The target was UPF0260 protein plu2141, from Gammaproteobacteria.

Target sequence: MSQPFWQVKTLDQMTDEEWESLCDGCGQCCLHKLMDDDTDEIYFTNVACNQLNIKTCQCKNYEDRFRYEPDCIKLTRYNLPTFAWLPITCAYRLLEEGKPLLPWHPLIKGSKSAMHSERISVRHIAVREIDVVEWEDHIINKP

Starting minibinder sequence: HLRRGAAAMFEHMFKALMKLYEKQVEKDPELDYKRIQAVTEDVERYAEQKGIKMPPPPDLSGLSDFERAKRLMEYLKELMEEVKRAQ

Predicted structure:
């Protein structure tokens, strides 16, 4: 009887493949953020990075993403504690906080279908960057 | 005022990193070094892609993890000043 790797390994013990598999594919970290310089508050928008396929919620050029989007920041085991814009549903955030994966997670359900049905993904709210007129009109509430 | 883009996010990350480093205070120098290194690599990649002048990186050879973390944090502070100046 084997236990799932995320229950028996710390984040730094995971292989790169295991690490990457924790991403539920929600696309929320690929939405643009606005920063208030006076308060250090981060405001979330529904404006998707130009490299995000809004239908699939996957990055078009993930392996070479910095070439196409210099503003992209890669989540790593060591920068995770400083990554303030992860959603509360994110597996990386949950595991860092010592919490279990949520029941709809693709590693538990075998596909991303439940994640989409639970309205976790940005599929239903995201707009393309090229369609933006006024950025502040796109600020959303973050769960 | 509201700013968009990676420079603003790195400023936020740097402030968070400083708080973590101050809280550790020699308890886990290897972890401190790895965290500082990770953020530094992110900011260096950004600076290079934007053509931002980077300070000369420190020589960390032969140093303990404690001294490596200290030297690299000093470097990261200088690098962040250059990133802010380019805004």

Nothing was measured in a lab: every structure and outcome here is a computed prediction.

## Mutant 1

Changing the binder's Ala16 to Gly, in the first helix, left predicted binding about the same. Alanine had rested against the target's Thr82, which glycine hardly reached, so that small contact seemed dispensable. The starting design remained the running best.

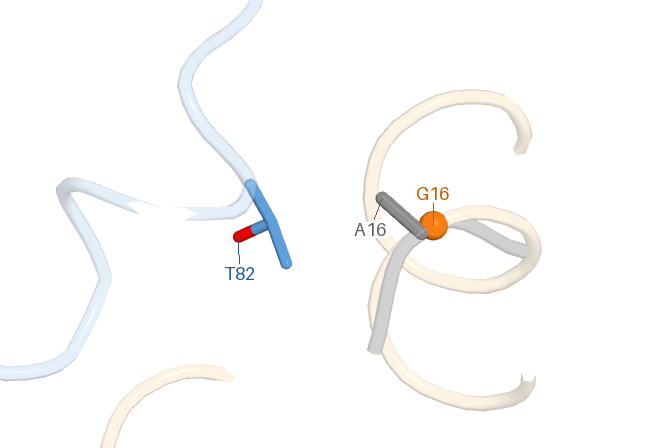
Ala16 to Gly near target Thr82, with the old side chain gray, the new one orange and target residues blue. Dashes in these pictures mark polar contacts in a single prediction; some don't hold up in repeat predictions, and the text doesn't count them.

## Mutant 2

Gln49 to Arg, in the second helix, scored level with the running best and was not kept. Glutamine had hydrogen-bonded to the backbone of target Phe66. Arginine lay against Phe66 and Pro70 and bonded to the Pro70 backbone instead, apparently an even trade.

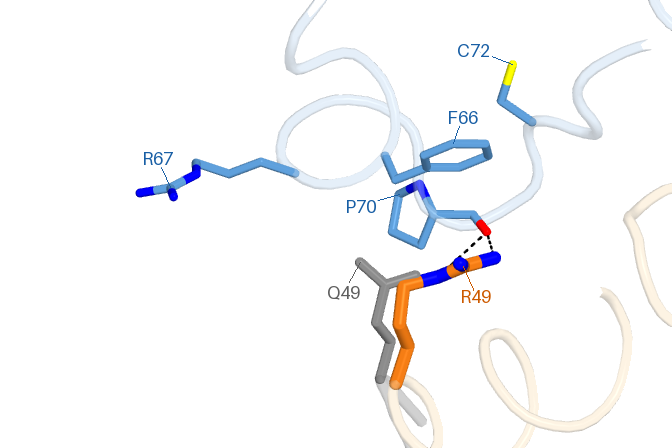
Gln49 to Arg with target Phe66, Arg67, Pro70 and Cys72.

## Mutant 3

Leu2 to Ala, Arg4 to Phe, Met13 to Lys and Lys15 to Leu together were predicted to weaken binding greatly. No reliable pose emerged. Met13 had nestled among the target's Ile73, Phe83 and Trp85, where a charge would probably be costly. However, Leu2's broad packing and Lys15's salt bridge to target Asp40 were also at stake, so the cause remained open.

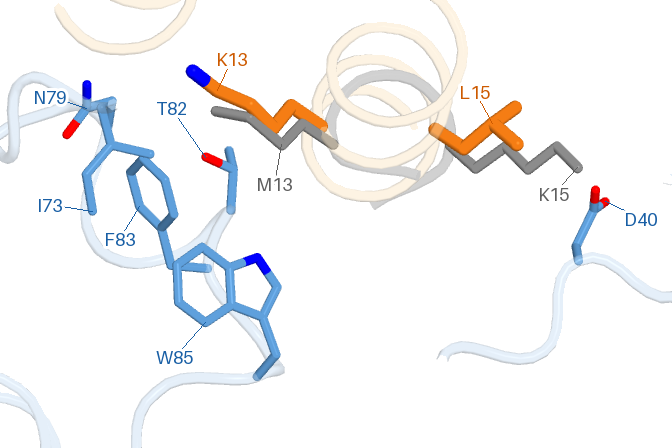
Met13 to Lys and Lys15 to Leu with target Asp40, Ile73, Phe83 and Trp85.

## Mutant 4

Leu31 to Phe, in the second helix, underperformed in silico. Both side chains touched target Tyr78, but the binder's Lys34 lost its hydrogen bond to that tyrosine and Ala38 lost contact with it. The bulkier ring may have disturbed its neighbors' fit.

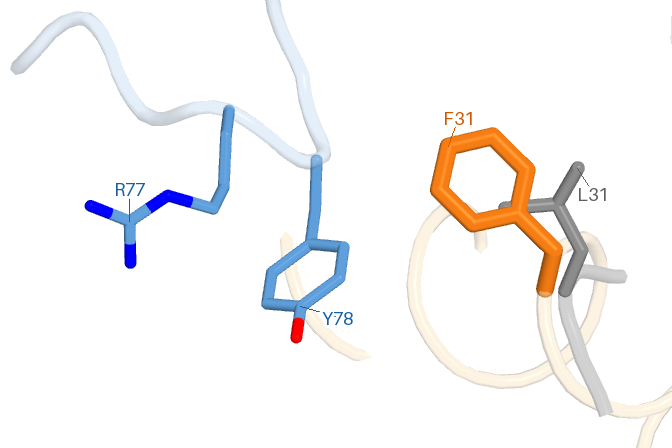
Leu31 to Phe beside target Arg77 and Tyr78.

## Mutant 5

With Met9 to Tyr, His12 to Phe, Lys15 to Arg and Lys34 to Trp, the mutant was expected to be a much weaker binder. Tyr9 lost methionine's contact with target Lys33, while Phe12 and Trp34 gave up hydrogen bonds to the target's Asp40 backbone and Tyr78, respectively. Arg15 preserved the salt bridge. Three new aromatic side chains may have been too bulky, though none was tested alone.

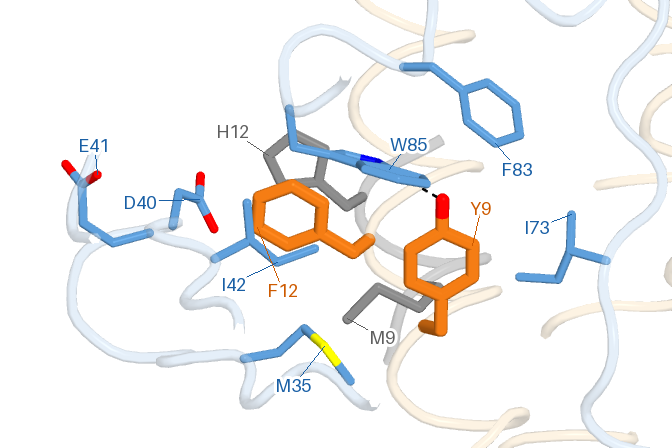
Met9 to Tyr and His12 to Phe near target Met35, Asp40, Ile42 and Trp85.

## Mutant 6

Phe10 to Ala scored far below the running best. The ring had covered target Ile73, whereas alanine made no lasting contact, and the binder's His12 and Met13 also lost contacts. Phe10 probably both buried hydrophobic surface and helped seat the first helix.

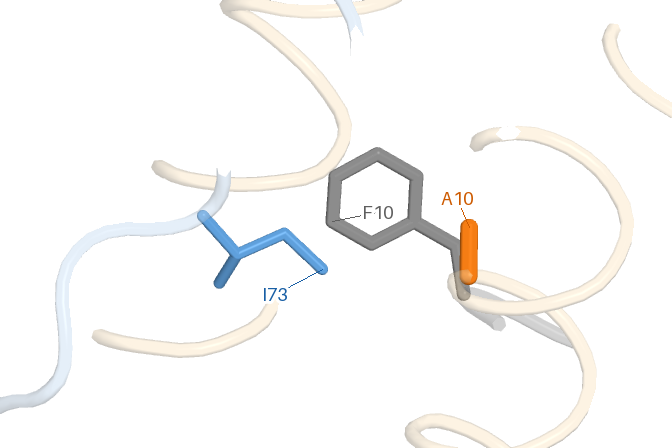
Phe10 to Ala beside target Ile73.

## Mutant 7

Combining Arg4 to His, Ala6 to Asp, Ala16 to His and Asp42 to Glu was predicted to weaken binding. Both histidines preserved the earlier packing, and Glu42 traded a hydrogen bond to target Asn79 for one to the Lys74 backbone. Asp6 placed a negative charge beside target Asp71, making repulsion a plausible but unproven cause.

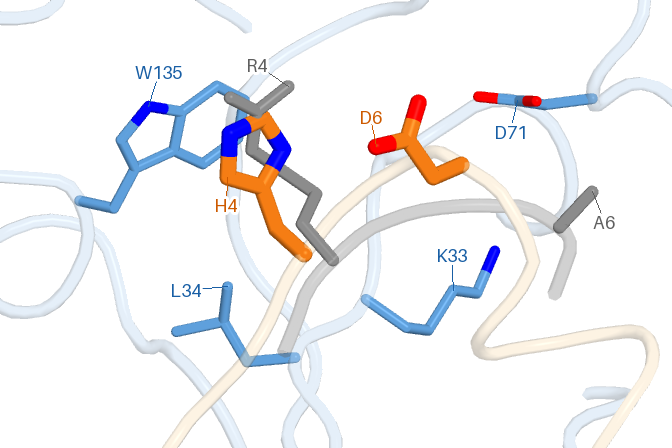
Arg4 to His and Ala6 to Asp with target Leu34, Asp71 and Trp135.

## Mutant 8

Met13 to Leu underperformed badly in silico. Leucine still touched the target's Ile73, Thr82, Phe83 and Trp85 but missed Asn79, and the binder's His12 and Lys34 lost hydrogen bonds. These shifts hardly explained so large a drop. Perhaps flexible, unbranched methionine fitted the pocket in a way branched leucine could not.

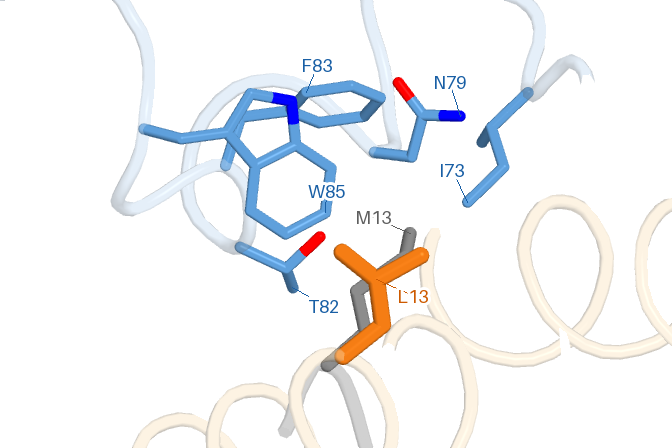
Met13 to Leu among target Ile73, Asn79, Thr82, Phe83 and Trp85.

## Mutant 9

Arg4 to Met, in the binder's N-terminal loop, made little predicted difference to binding and was set aside. Methionine lay against the target's Leu34 and Trp135 as arginine had, suggesting that packing mattered more here than charge.

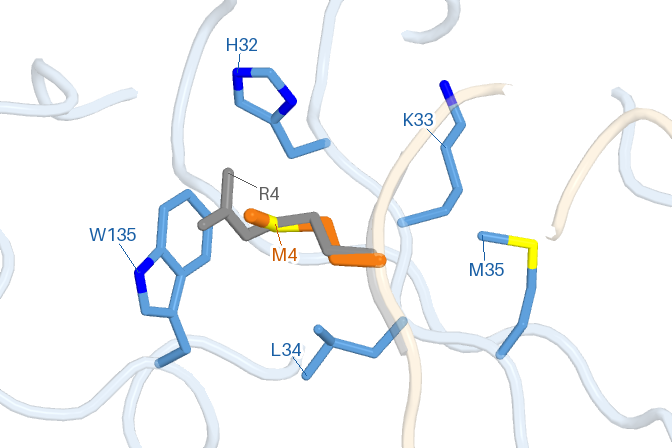
Arg4 to Met near target Leu34 and Trp135.

## Mutant 10

His12 to Leu scored on a par with the running best, which stayed unchanged. Leucine retained contact with target Ile42 but lost Met35 and the hydrogen bond to the Asp40 backbone. That bond was apparently optional, although a new salt bridge from binder Arg4 to target Glu129 may have compensated.

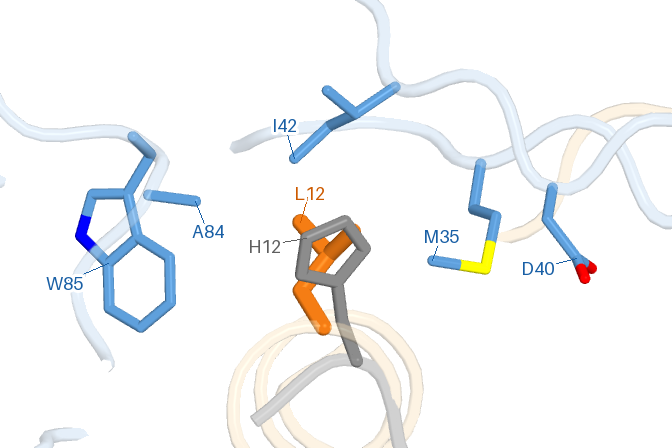
His12 to Leu with target Met35, Asp40 and Ile42.

## Mutant 11

Ala16 to Lys was expected to bind about as well as the running best and was not adopted. Lysine touched target Thr82 just as alanine had. With glycine also tolerated, this position seemed to care little about size.

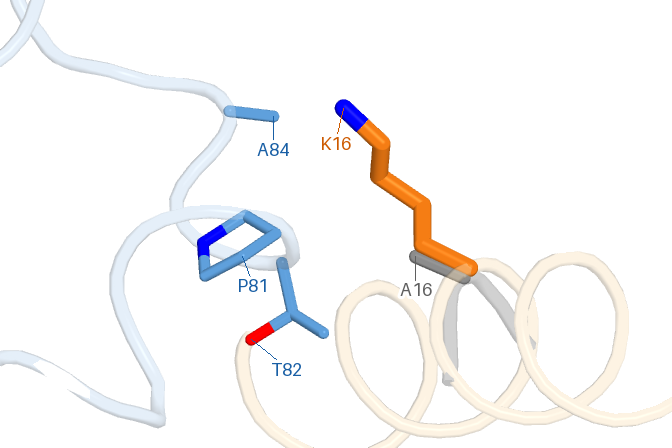
Ala16 to Lys near target Pro81, Thr82 and Ala84.

## Mutant 12

Phe10 to Asp, Lys15 to Val, Leu17 to Glu and Arg45 to Lys together scored far below the running best. The complex could not be modelled with confidence. Acids replaced hydrophobic residues that had touched the target's Ile73 and Thr82, and valine could not form the Asp40 salt bridge. Given the alanine result, losing Phe10 might have been enough.

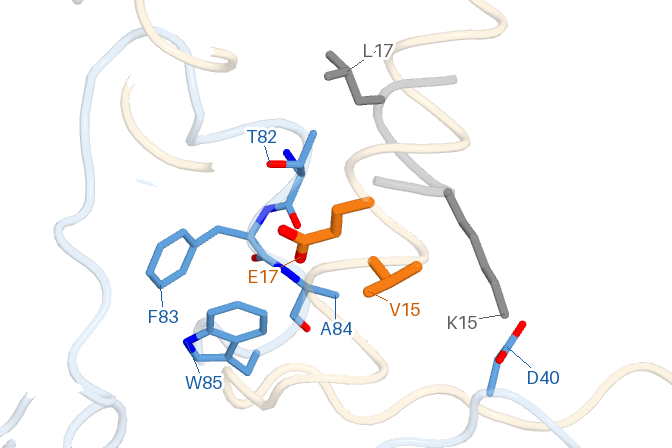
Leu17 to Glu and Lys15 to Val, overlaid on the earlier design's pose, with target Asp40 and Thr82.

## Mutant 13

Asp42 to Asn, in the second helix, was predicted to strengthen binding, and this mutant became the running best. Aspartate had hydrogen-bonded to target Asn79. Asparagine instead packed against Ile73 and Lys74 and bonded to the Lys74 backbone. Glutamate had made similar contacts in mutant 7, where other mutations obscured its effect. A neutral amide, able to donate and accept hydrogen bonds, may suit this partly hydrophobic spot better than an acid.

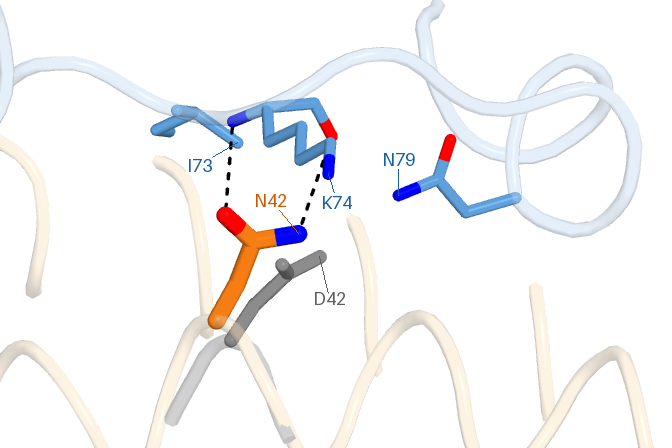
Asp42 to Asn with target Ile73, Lys74 and Asn79.

## Mutant 14

Gly5 to Ala, Phe10 to Met, His12 to Arg and Arg35 to Asn, made on the new running best, gave a far weaker predicted binder. Ala5 and Arg12 gained hydrogen bonds to the target's backbone, and Met10 still reached target Ile73. However, Asn35 only grazed target Tyr78, and the binder's Ala6 lost its bond to target Asp71. The added bonds evidently did not offset the losses, which may have included Phe10's ring.

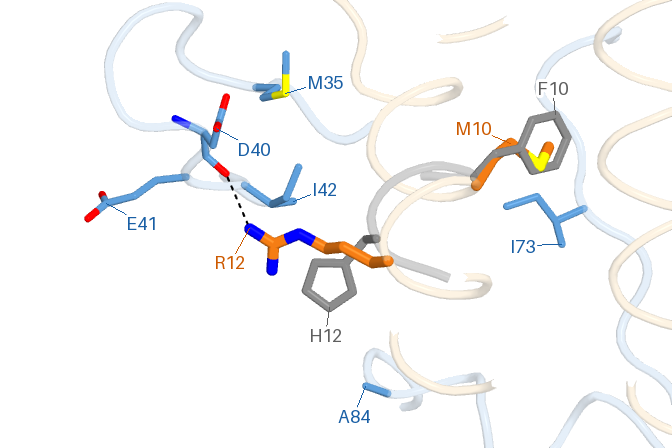
His12 to Arg and Phe10 to Met with target Asp40, Ile42 and Ile73.

## Mutant 15

The mutant carrying Phe10 to Ile, Arg45 to Lys, Tyr46 to Met and Gln49 to Ile strongly underperformed in silico. Lys45 still touched target Phe66, but Ile49 could not hydrogen-bond to its backbone, and Met46 lost tyrosine's faint contacts. Ile10 scarcely reached target Ile73, again casting suspicion on the loss of Phe10.

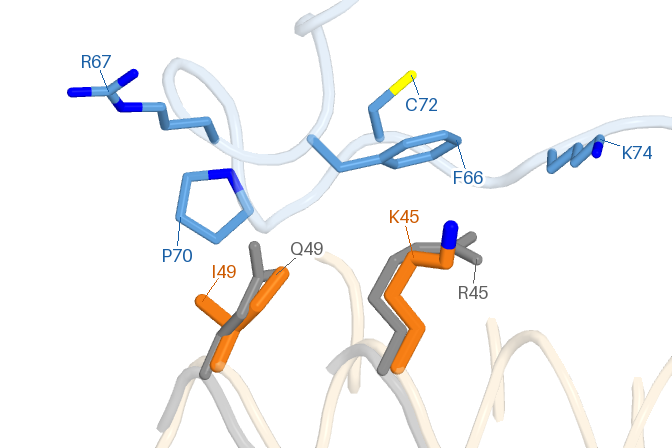
Gln49 to Ile and Arg45 to Lys with target Phe66 and Pro70.

## Mutant 16

His1 to Tyr, Arg3 to Ser, His12 to Val and Arg45 to Tyr left predicted binding essentially unchanged and were not retained. Positions 1 and 3 kept their backbone hydrogen bonds to the target's Asp37 and Met35, which may explain why losing Arg3's salt bridge to Asp37 was tolerated. Val12 still touched target Ile42, and Tyr45 still touched Phe66.

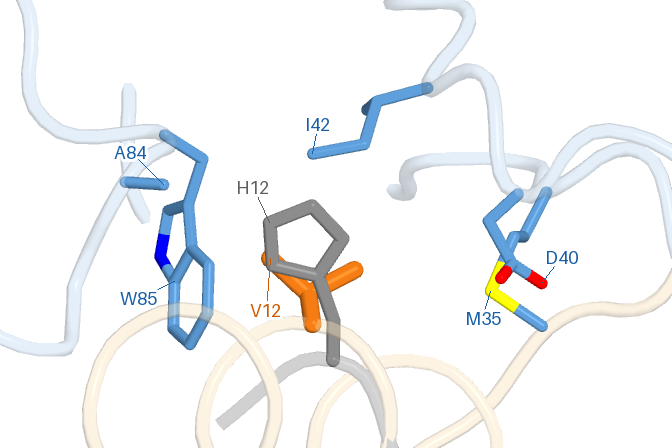
His12 to Val with target Met35, Ile42 and Trp85.

## Mutant 17

Gln49 to Arg, now alongside Asn42, again scored about even, leaving the running best in place. Arginine gave up glutamine's bond to the target's Phe66 backbone and only brushed Phe66, Arg67 and Pro70. That bond seemed to contribute little.

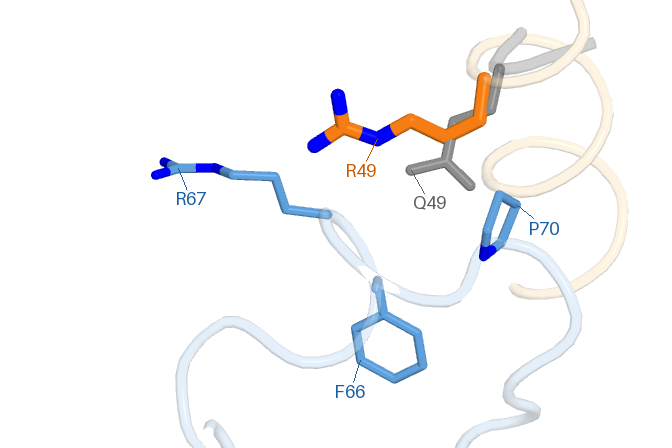
Gln49 to Arg near target Phe66, Arg67 and Pro70.

## Mutant 18

Gly5 to Asn, Met9 to Trp, Phe10 to Val and Asn42 to Ile were together predicted to weaken binding sharply. Trp9 lost the target's Ile73 and Trp85, Asn5 and Val10 made no stable contact, and Ile42 lost the bond to the target's Lys74 backbone. Much of the packing around Ile73 vanished at once, a likely cause that no single mutation could be blamed for.

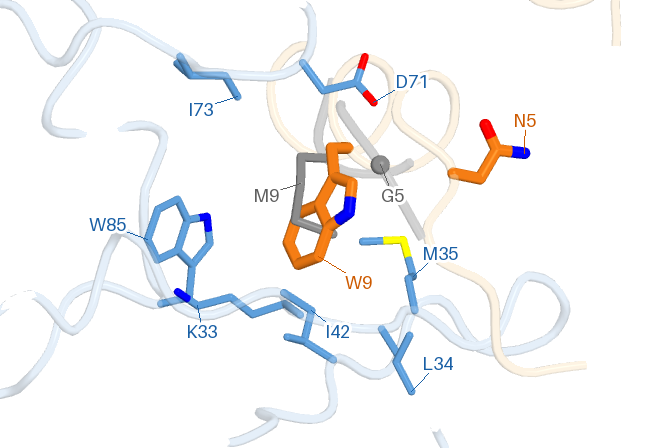
Met9 to Trp and Gly5 to Asn with target Lys33, Ile73 and Trp85.

## Mutant 19

Ala8 to Pro, Phe14 to Leu, Asp32 to Met and Gln49 to Arg together outperformed the running best in silico and were all kept. Pro8 touched target Met35 as alanine had, and positions 14 and 32 made no lasting target contact before or after. Arg49 now bonded to the target's Arg67 backbone, while binder Arg35 gained a bond to the Tyr78 backbone and contact with Pro81. Arg49 alone had twice been neutral, so the gain probably involved the other mutations, perhaps through subtle repositioning of the helices.

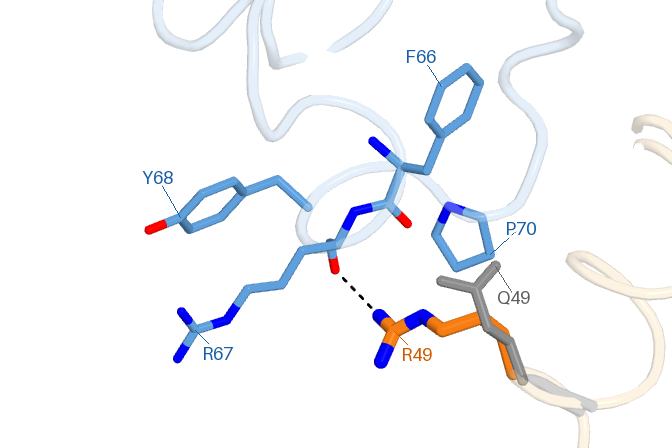
Gln49 to Arg with target Phe66, Arg67, Tyr68 and Pro70.

## What the predictions favor

Mutant 19 was the best design overall, scoring far above the start with a confidently predicted interface. It carried Asp42 to Asn plus its own four mutations.

Final sequence: HLRRGAAPMFEHMLKALMKLYEKQVEKDPELMYKRIQAVTENVERYAERKGIKMPPPPDLSGLSDFERAKRLMEYLKELMEEVKRAQ

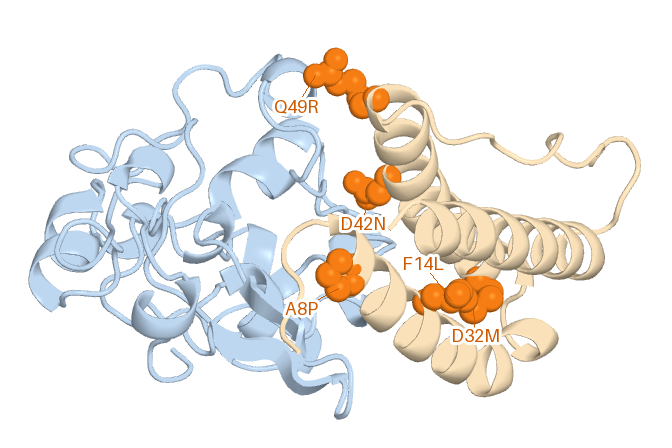
The final complex, with the target pale blue, the binder pale orange and side chains that differ from the start as orange spheres.

The predictions favored a close hydrophobic fit around the target's Ile73, Phe83 and Trp85. The binder's Phe10 and Met13 had the clearest support, since single replacements of either scored far lower. Met9 packed beside them, and aromatic replacements there appeared only in poorly scoring combinations.

Along the second helix, the predictions preferred Asn to Asp at position 42, by the target's Lys74 backbone, and Leu to Phe at position 31, against Tyr78. The N-terminal loop contributed backbone hydrogen bonds to the target's Met35 and Asp37, while binder positions 4, 12, 16 and 49 tolerated some variety.

The changes to avoid were removing the ring at position 10, branching at 13 and added bulk at 31. Less certainly, the predictions also disfavored charges in the hydrophobic patch and an acid facing the target's Asp71.